# Designing a minibinder against a ferredoxin family protein

The target is a ferredoxin family protein, or possibly one domain of it.

Target sequence: MAELVFEIKLDPNKCTGCGTCVDECPMGVYEIVTVGRKKQSRVKDLDMCLGCHTCELRCPYEAVKVYPPLEDLEKILQS

Our starting binder has 91 residues: SLANIVDDFASDVVDAVSGIDPDDEDEIEKAIDDLFDKVFKENGDEIKKNPKLFMALVMSRVAQKMPPKKTKKVNKILAKSFMKRMDELNN

Folding the sequences together gives this model.
């Protein structure tokens, strides 16, 4: 059976650096950094990601996408 | 099926911890450890077929059913307990 590989895309145009993803992730995947004068989230440790989509669920700006999408995980579960 | 195992376990976790003070992390951990003992004893072979899928969906269901601060504590303990048990099963 193929092993699941998780990926994360952060949209810097939507991200405000609010820190919600840092606060919600139990695995320490994210950090807040300053690029120029703007705070934003960055993936610090992708290998710790367990694919739960909590960061995506909680982000108030829809700046975080976790792959495979939760819908696809649900389809694999039902197959 | 793994689907039934995920749904039942996530429900059991939410039910077991819903009455526990979020600051009582030792009690939360004990409840979660007891539930993991049971689910792995009854279903360990099925869970091992796709352990990443199991944990991703269990944690996702917990996050959908619980408030943010409690979700983080519960999912951190879930991940820790799961990883410990996966190490034990692989040895």
């Amino acid at each position: 059976m193929a092993e699941l590989v998780f990926e994360i895309k952060l949209d810097p145009n939507k991200c405000t650096g609010c820190g919600t993803c840092v606060d919600e992730c139990p695995m320490g995947v994210y950090e807040i950094v300053t690029v120029g004068r703007k705070k934003q989230s960055r993936v610090k440790d992708l290998d710790m990601c367990l694919g739960c989509h909590t960061c995506e669920l909680r982000c108030p700006y829809e700046a975080v996408k976790v792959y495979p999408p939760l819908e696809d995980l649900e389809k694999i579960l039902q197959s | 099926s793994l689907a039934n195992i995920v749904d039942d376990f996530a429900s059991d976790v939410v039910d077991a911890v819903s009455g526990i003070d979020p600051d009582d992390e030792d009690e939360i951990e004990k409840a979660i450890d007891d539930l993991f003992d049971k689910v792995f004893k009854e279903n360990g072979d099925e869970i091992k077929k796709n352990p990443k899928l199991f944990m991703a969906l269990v944690m996702s269901r917990v996050a959908q059913k619980m408030p943010p601060k409690k979700t983080k504590k519960v999912n951190k303990i879930l991940a820790k307990s799961f990883m410990k048990r996966m190490d034990e099963l692989n040895n």

The site combines a helical, largely hydrophobic stretch of the target (L70 to L77) with loops bearing E3, L4, F6, P26, M27 and L50 to C52. Target E24, T54 and R58 offer polar groups. The binder engages mainly through helices 3 and 4 and the loop between them.

All structures and binding effects here are computed predictions, not measurements. Each variant is built on, and compared with, the best design so far, which we call the working design. Mutations always refer to the binder.

## 1. N50->M and Q64->K

Together, N50->M and Q64->K leave predicted affinity about as it is. In the loop before helix 3, asparagine only grazes target L4 and I76, whereas methionine rests against I76. Position 64 stays peripheral, and binder M83 loses target M27. An added hydrophobic contact does not guarantee a net gain.

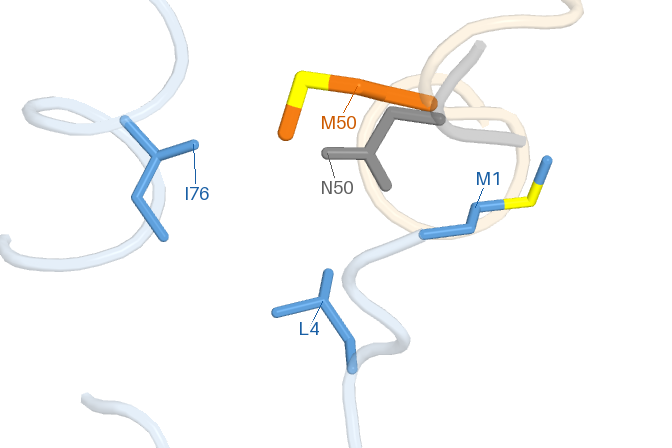
N50->M beside target M1, L4 and I76, with the old side chain gray, the new one orange and target residues blue. The close-ups each come from a single predicted structure, whose polar contacts are dashed; a bond that most other predictions lack is treated as absent in the text.

## 2. L53->D and M66->H

The model says L53->D with M66->H weakens the interface. On helix 3, binder L53 nestles among target L4, L73, I76 and L77; aspartate reaches only L73. Putting a charge in this oily patch is probably costly, but binder H66 also loses the backbone hydrogen bond to target R58, so either mutation could contribute.

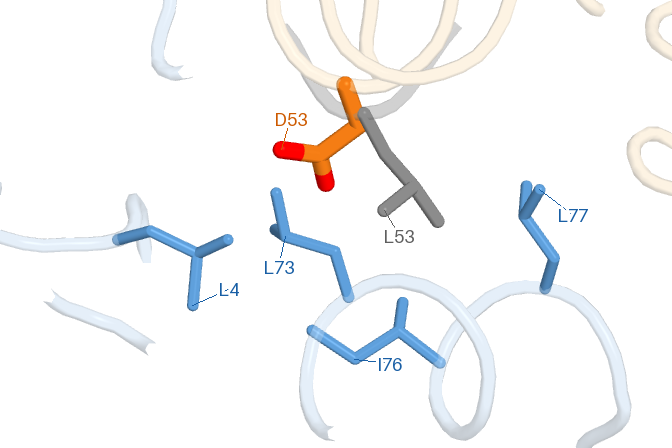
L53->D with target L4, L73, I76 and L77.

## 3. A3->K, P68->T and K76->Y

With A3->K, P68->T and K76->Y, the complex is expected to be about as stable as before. Binder K3 adds a contact with target Q78, and the hydroxyl-bearing T68 hydrogen-bonds to target E24 and R58. However, binder T71 gives up its own bond to R58, and Y76 draws away from target P26. Gains and losses may cancel.

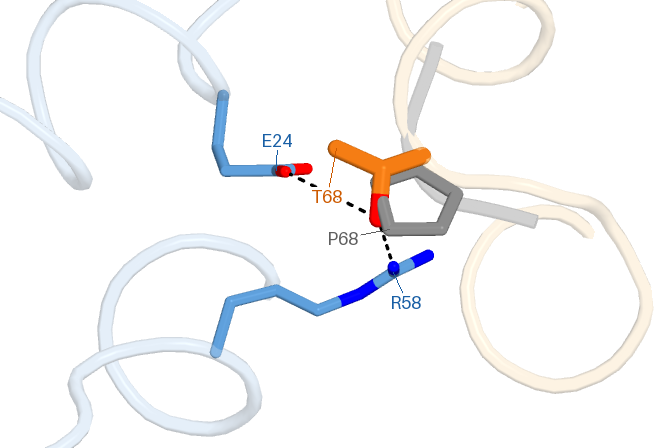
P68->T with target E24 and R58.

## 4. A56->V, M59->E and T71->Y

Put simply, A56->V, M59->E and T71->Y are predicted to make the binder stick far less tightly. Valine adds contact with target L73, but glutamate loses methionine's hydrophobic contact with target L50. Tyrosine lies against target T54 without threonine's hydrogen bond to R58, and binder A63 loses its backbone bond to R58 too. These losses are plausible causes, though we cannot separate them.

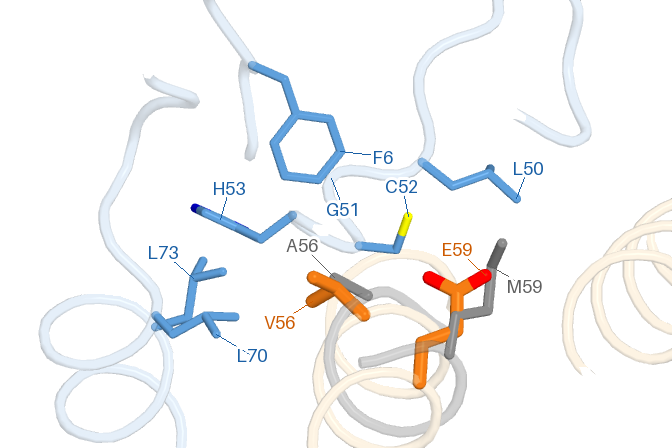
A56->V and M59->E with target F6, L50, G51, C52 and L73.

## 5. E88->K

In the model, the E88->K form grips the target about as tightly as before. Neither side chain makes lasting contact from this spot late in helix 4, which probably explains why even a charge reversal is tolerated.

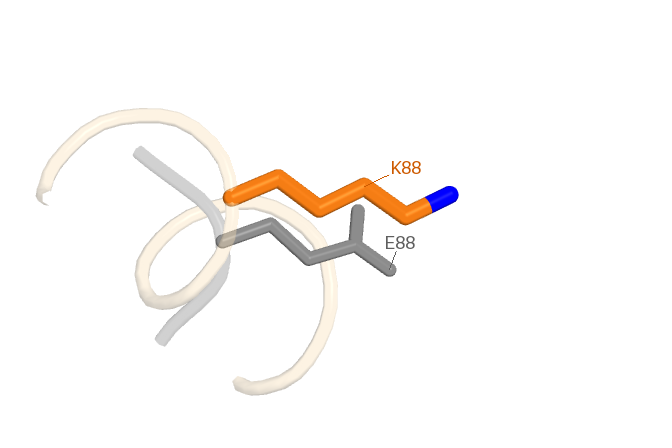
E88->K, with no target residue near enough to draw.

## 6. L2->F, A56->M and M66->Y

The combination of L2->F, A56->M and M66->Y greatly weakens predicted affinity. Binder F2 loses leucine's contact with target L77, while Y66 keeps the backbone bond to target R58. Where alanine touches just target G51, methionine also reaches F6, L50 and L73. Meanwhile binder L53 loses target L73 and I76, suggesting that bulk at 56 displaces its neighbor, although no variant tests this alone.

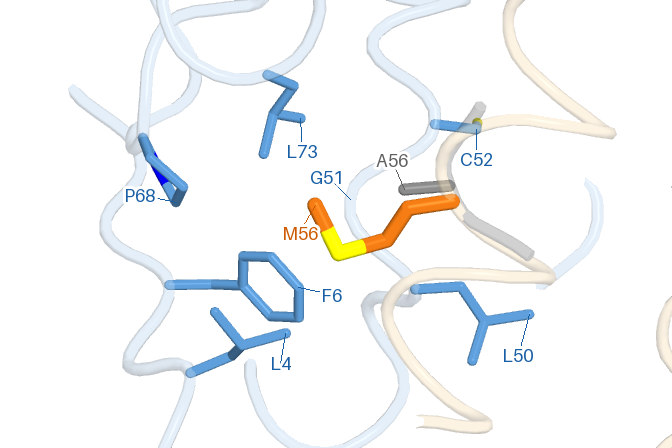
A56->M with target F6, L50, G51 and L73.

## 7. A3->Y, R61->E and A63->I

According to the model, A3->Y, R61->E and A63->I weaken the interface. Tyrosine keeps alanine's contact with target L77. On helix 3, glutamate cannot replace arginine's salt bridge to target E74, since both partners are now acidic. Isoleucine still touches target T54, but the backbone bond to R58 disappears. Either polar loss could matter.

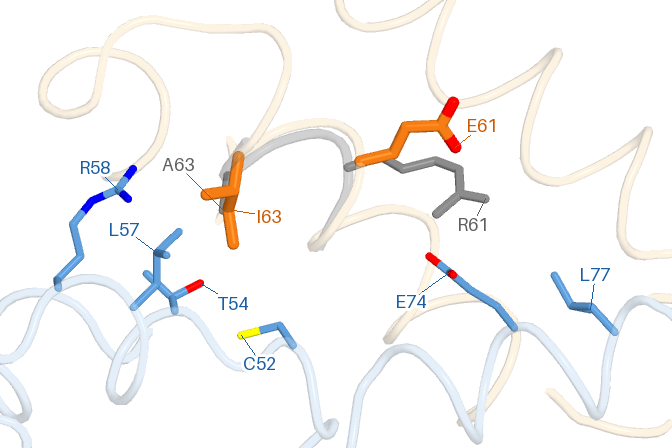
A63->I and R61->E with target T54, R58 and E74.

## 8. L57->I, R61->A and N75->E

If the binder acquires L57->I, R61->A and N75->E, the complex is expected to be less stable. Isoleucine preserves leucine's contacts with target L73, E74 and L77, and binder E75 adds a hydrogen bond to target T54. Alanine, however, removes the salt bridge to E74. Both variants lacking R61 fare worse, which suggests, without proving, that this charge pair helps.

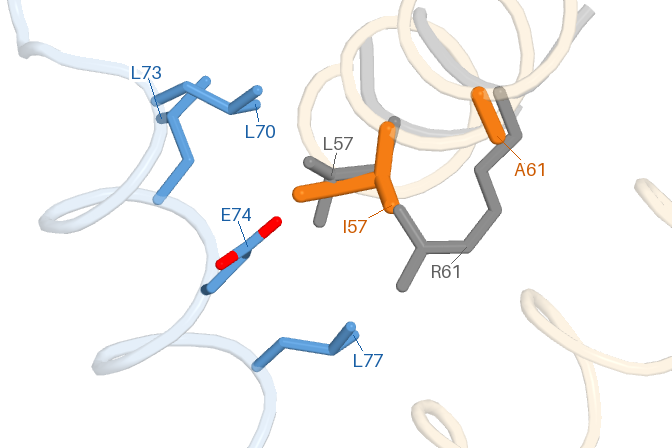
L57->I and R61->A with target L73, E74 and L77.

## 9. K49->D, N50->M and K72->S

K49->D, N50->M and K72->S are predicted to make the binder stick more tightly. Position 49 still only brushes target M1, which binder M50 now rests against. On helix 4, serine keeps lysine's hydrogen bond to the target D23 backbone but sits against E24 instead of D23. A short polar residue may suit this edge, though the credit belongs to the set. All three mutations enter the working design.

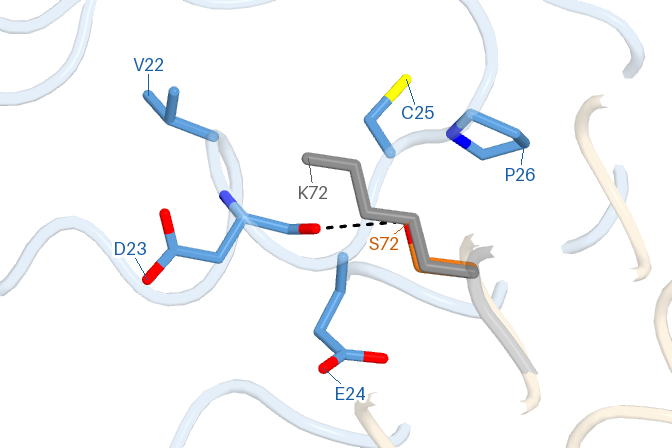
K72->S with target D23, E24 and P26.

## 10. S60->N

The S60->N form has a weaker predicted grip. In helix 3, serine lightly touches target C52 and L70; asparagine hydrogen-bonds to the C52 backbone and presses against L70. Yet binder K52 loses its hold on target L4 and F6. The larger residue seems to shift the helix, buying a local bond at a distant cost.

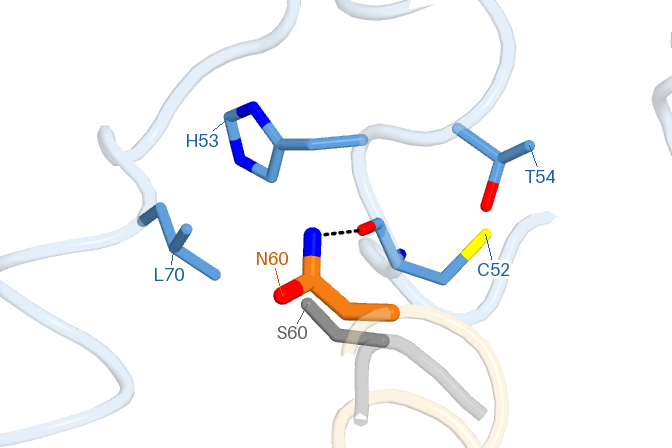
S60->N with target C52 and L70.

## 11. L57->V and T71->S

Predicted affinity improves with L57->V and T71->S. Valine keeps target L77 but gives up L73 and E74, while serine retains threonine's hydrogen bond to target R58. Binder S60 now bonds to the target C52 backbone and contacts L70. Smaller side chains may let the binder settle closer, although their separate effects are unknown. Both mutations join the working design.

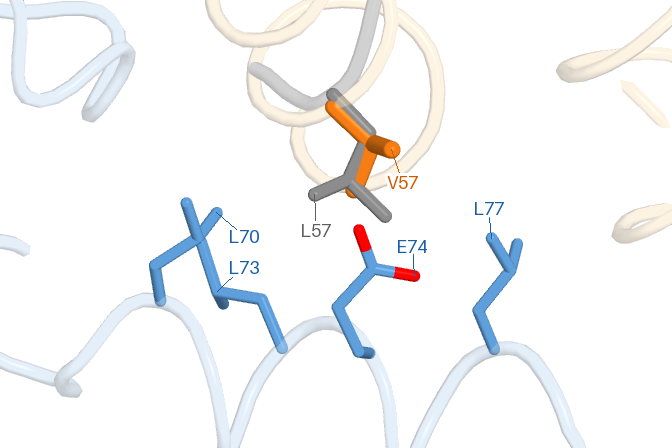
L57->V with target L73, E74 and L77.

## 12. A56->S

The model says A56->S strengthens the interface. Serine keeps alanine's contact with target G51 and also reaches F6. Nearby, binder M50, P51 and K52 gain contacts with target E3, including a backbone hydrogen bond from K52. This mutation stands alone, so it earns the credit. A small increase in size may fit here where valine and methionine, both in much poorer variants, are too bulky. The working design takes on S56.

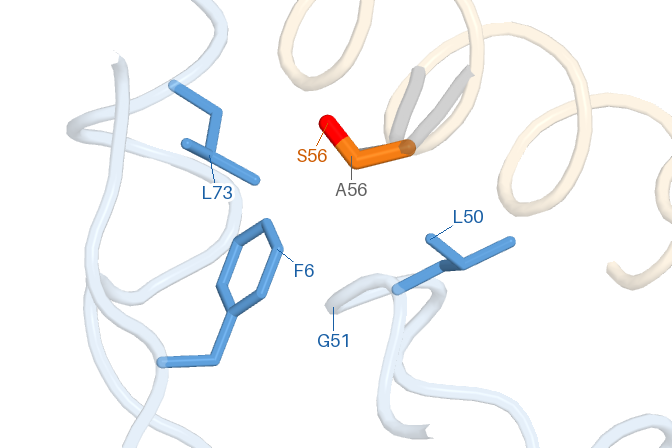
A56->S with target F6, L50 and G51.

## 13. L53->F and S72->K

With L53->F and S72->K, we expect a less stable complex. Phenylalanine touches the same hydrophobic patch as leucine, but binder L2 and V6 lose target L77, perhaps displaced by the ring. Lysine forms a salt bridge with target D23 while surrendering the hydrogen bonds that serine makes to E24 in the working design. The new charge pair does not rescue the combination.

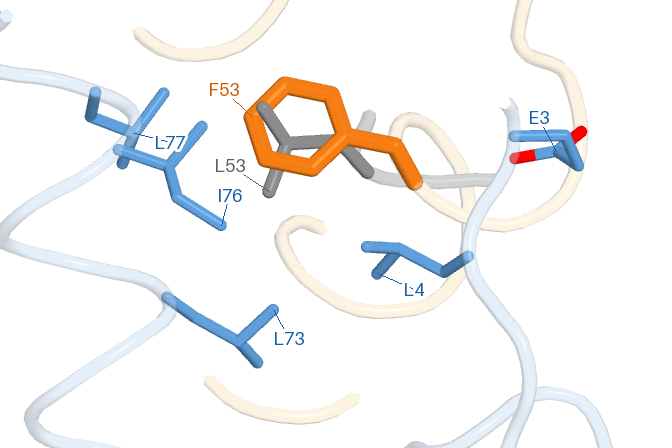
L53->F with target L4, L73, I76 and L77.

## 14. M50->N and S72->K

Restoring two starting residues, M50->N and S72->K, is predicted to make the binder stick far less tightly. Asparagine loses methionine's contact with target E3, and binder P51 and K52 lose their hold there too. Lysine touches target D23 and E24 without serine's hydrogen bonds. This supports keeping M50 and S72, without showing which matters more.

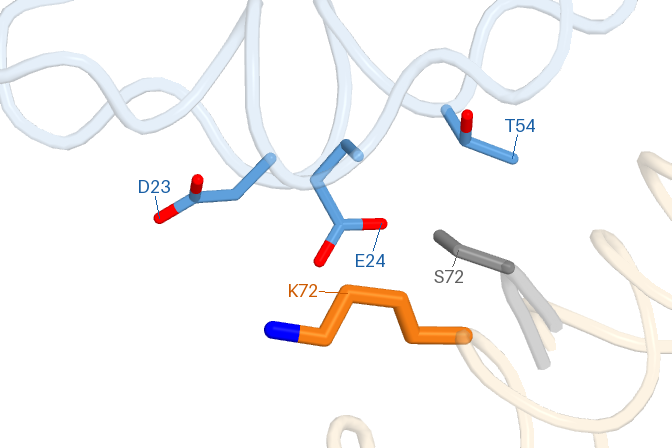
S72->K with target D23 and E24.

## 15. V57->I, M66->S and K76->E

The form carrying V57->I, M66->S and K76->E grips far less tightly in the model. Isoleucine regains target L73 and E74, and serine preserves the backbone bond to target R58. Glutamate retreats from target P26 and brings negative charge near the target's acidic D23 and E24, which may be unfavorable. The binder's contacts with target E3 also erode. No single cause is isolated.

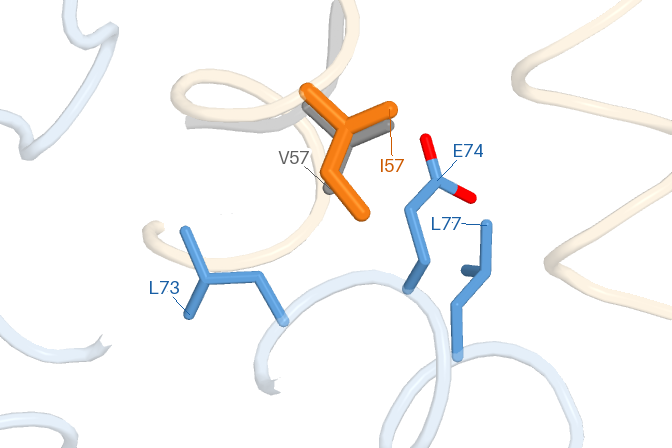
V57->I with target L73, E74 and L77.

## 16. P68->Y

P68->Y sharply weakens predicted affinity. Both residues lie against target R58 from the loop between helices 3 and 4, but far away, binder K52 loses target L4 and S56 loses F6. Since threonine is tolerated here in variant 3, tyrosine's bulk is a likelier explanation than the loss of proline itself.

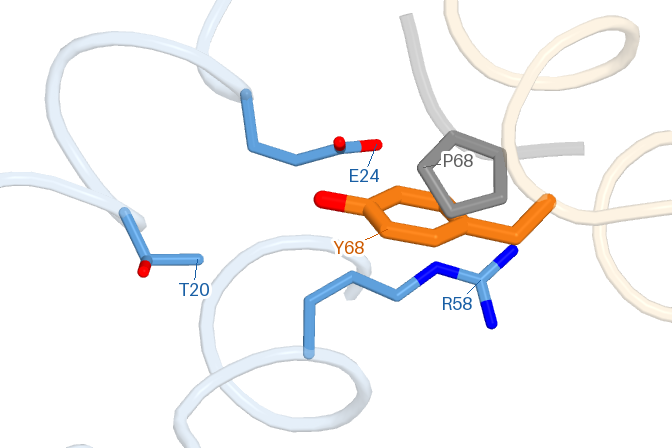
P68->Y with target T20, E24 and R58.

## 17. A79->K

The model says A79->K greatly weakens the interface. Both side chains contact target M27 from helix 4, yet binder M50, P51 and K52 lose contacts with target E3. A long, charged residue may fit poorly against this hydrophobic surface and tilt the binder.

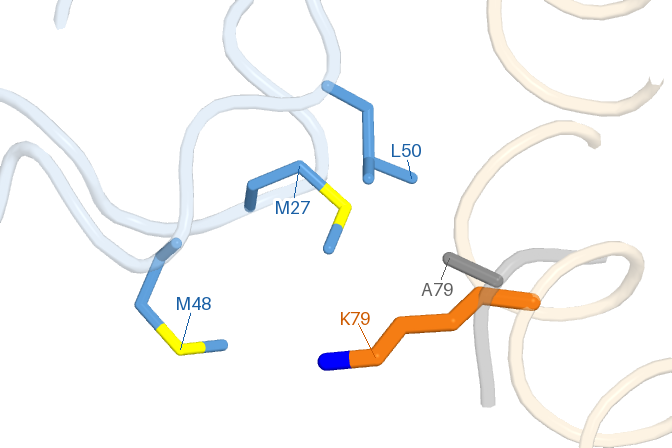
A79->K with target M27, M48 and L50.

## 18. P67->Q

Should the binder acquire P67->Q, the complex is expected to be far less stable. Both residues merely skim target R58, so local contacts do not explain the result. Proline restricts the backbone and may hold this loop in shape; the loss of distant contacts with target E3 would fit that idea.

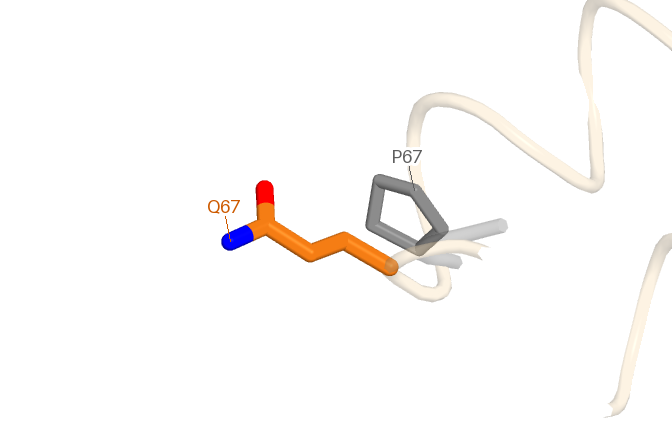
P67->Q, with no target residue close enough to show.

## 19. K52->R and K69->M

K52->R with K69->M is predicted to leave the binder sticking much as before. Arginine keeps lysine's hydrogen bonds to target E3 and L4 and adds one to the C49 backbone. Methionine preserves the bond from position 69 to target E24, which uses the binder's backbone and so need not depend on the side chain. The working design is unchanged.

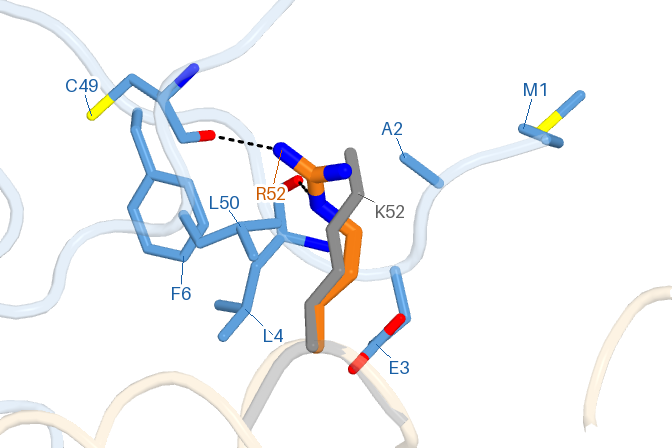
K52->R with target E3, L4, F6 and C49.

## What this target wants from a binder

The best design is variant 12, carrying K49->D, N50->M, A56->S, L57->V, T71->S and K72->S. It is predicted to bind far better than the starting design, with a confidently modelled interface.

Final sequence: SLANIVDDFASDVVDAVSGIDPDDEDEIEKAIDDLFDKVFKENGDEIKDMPKLFMSVVMSRVAQKMPPKKSSKVNKILAKSFMKRMDELNN

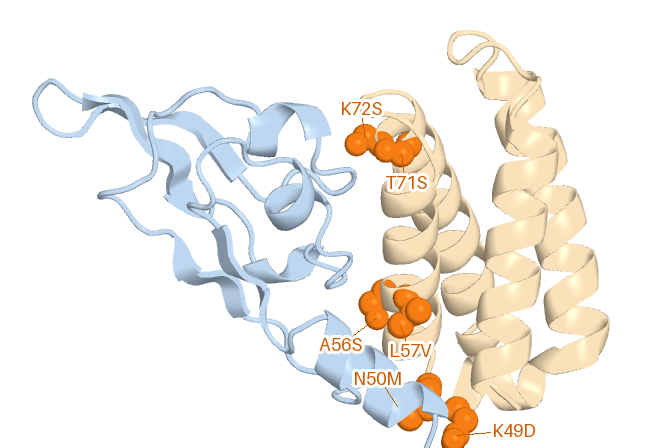
The final complex, with the target pale blue, the binder pale orange and side chains that differ from the start as orange spheres.

The predictions favor a closely fitted helix 3. Binder L53 and V57 supply moderately sized hydrophobic groups for the target patch around L77, and M59 covers target P26, L50 and C52. Small serines suit binder positions 56 and 60. At one end, binder M50 and a long basic residue at 52 engage the target's N-terminal segment; at the other, binder R61 pairs with target E74.

Beyond that helix, the predictions favor proline at binder position 67, a compact residue at 68, a small hydroxyl residue at 71 for target R58, serine at 72 for target E24, and alanine at 79 against target M27. Several of these preferences come from combined mutations and remain tentative.

The clearest predicted penalties come from asparagine at binder position 60, glutamine at 67, tyrosine at 68 and lysine at 79. Charge or an aromatic ring at 53, bulk at 56 and loss of R61 also look unfavorable. Judge each new contact by what happens across the whole interface, because many poorer variants loosen the binder's hold on target E3 or L4, often far from the mutation.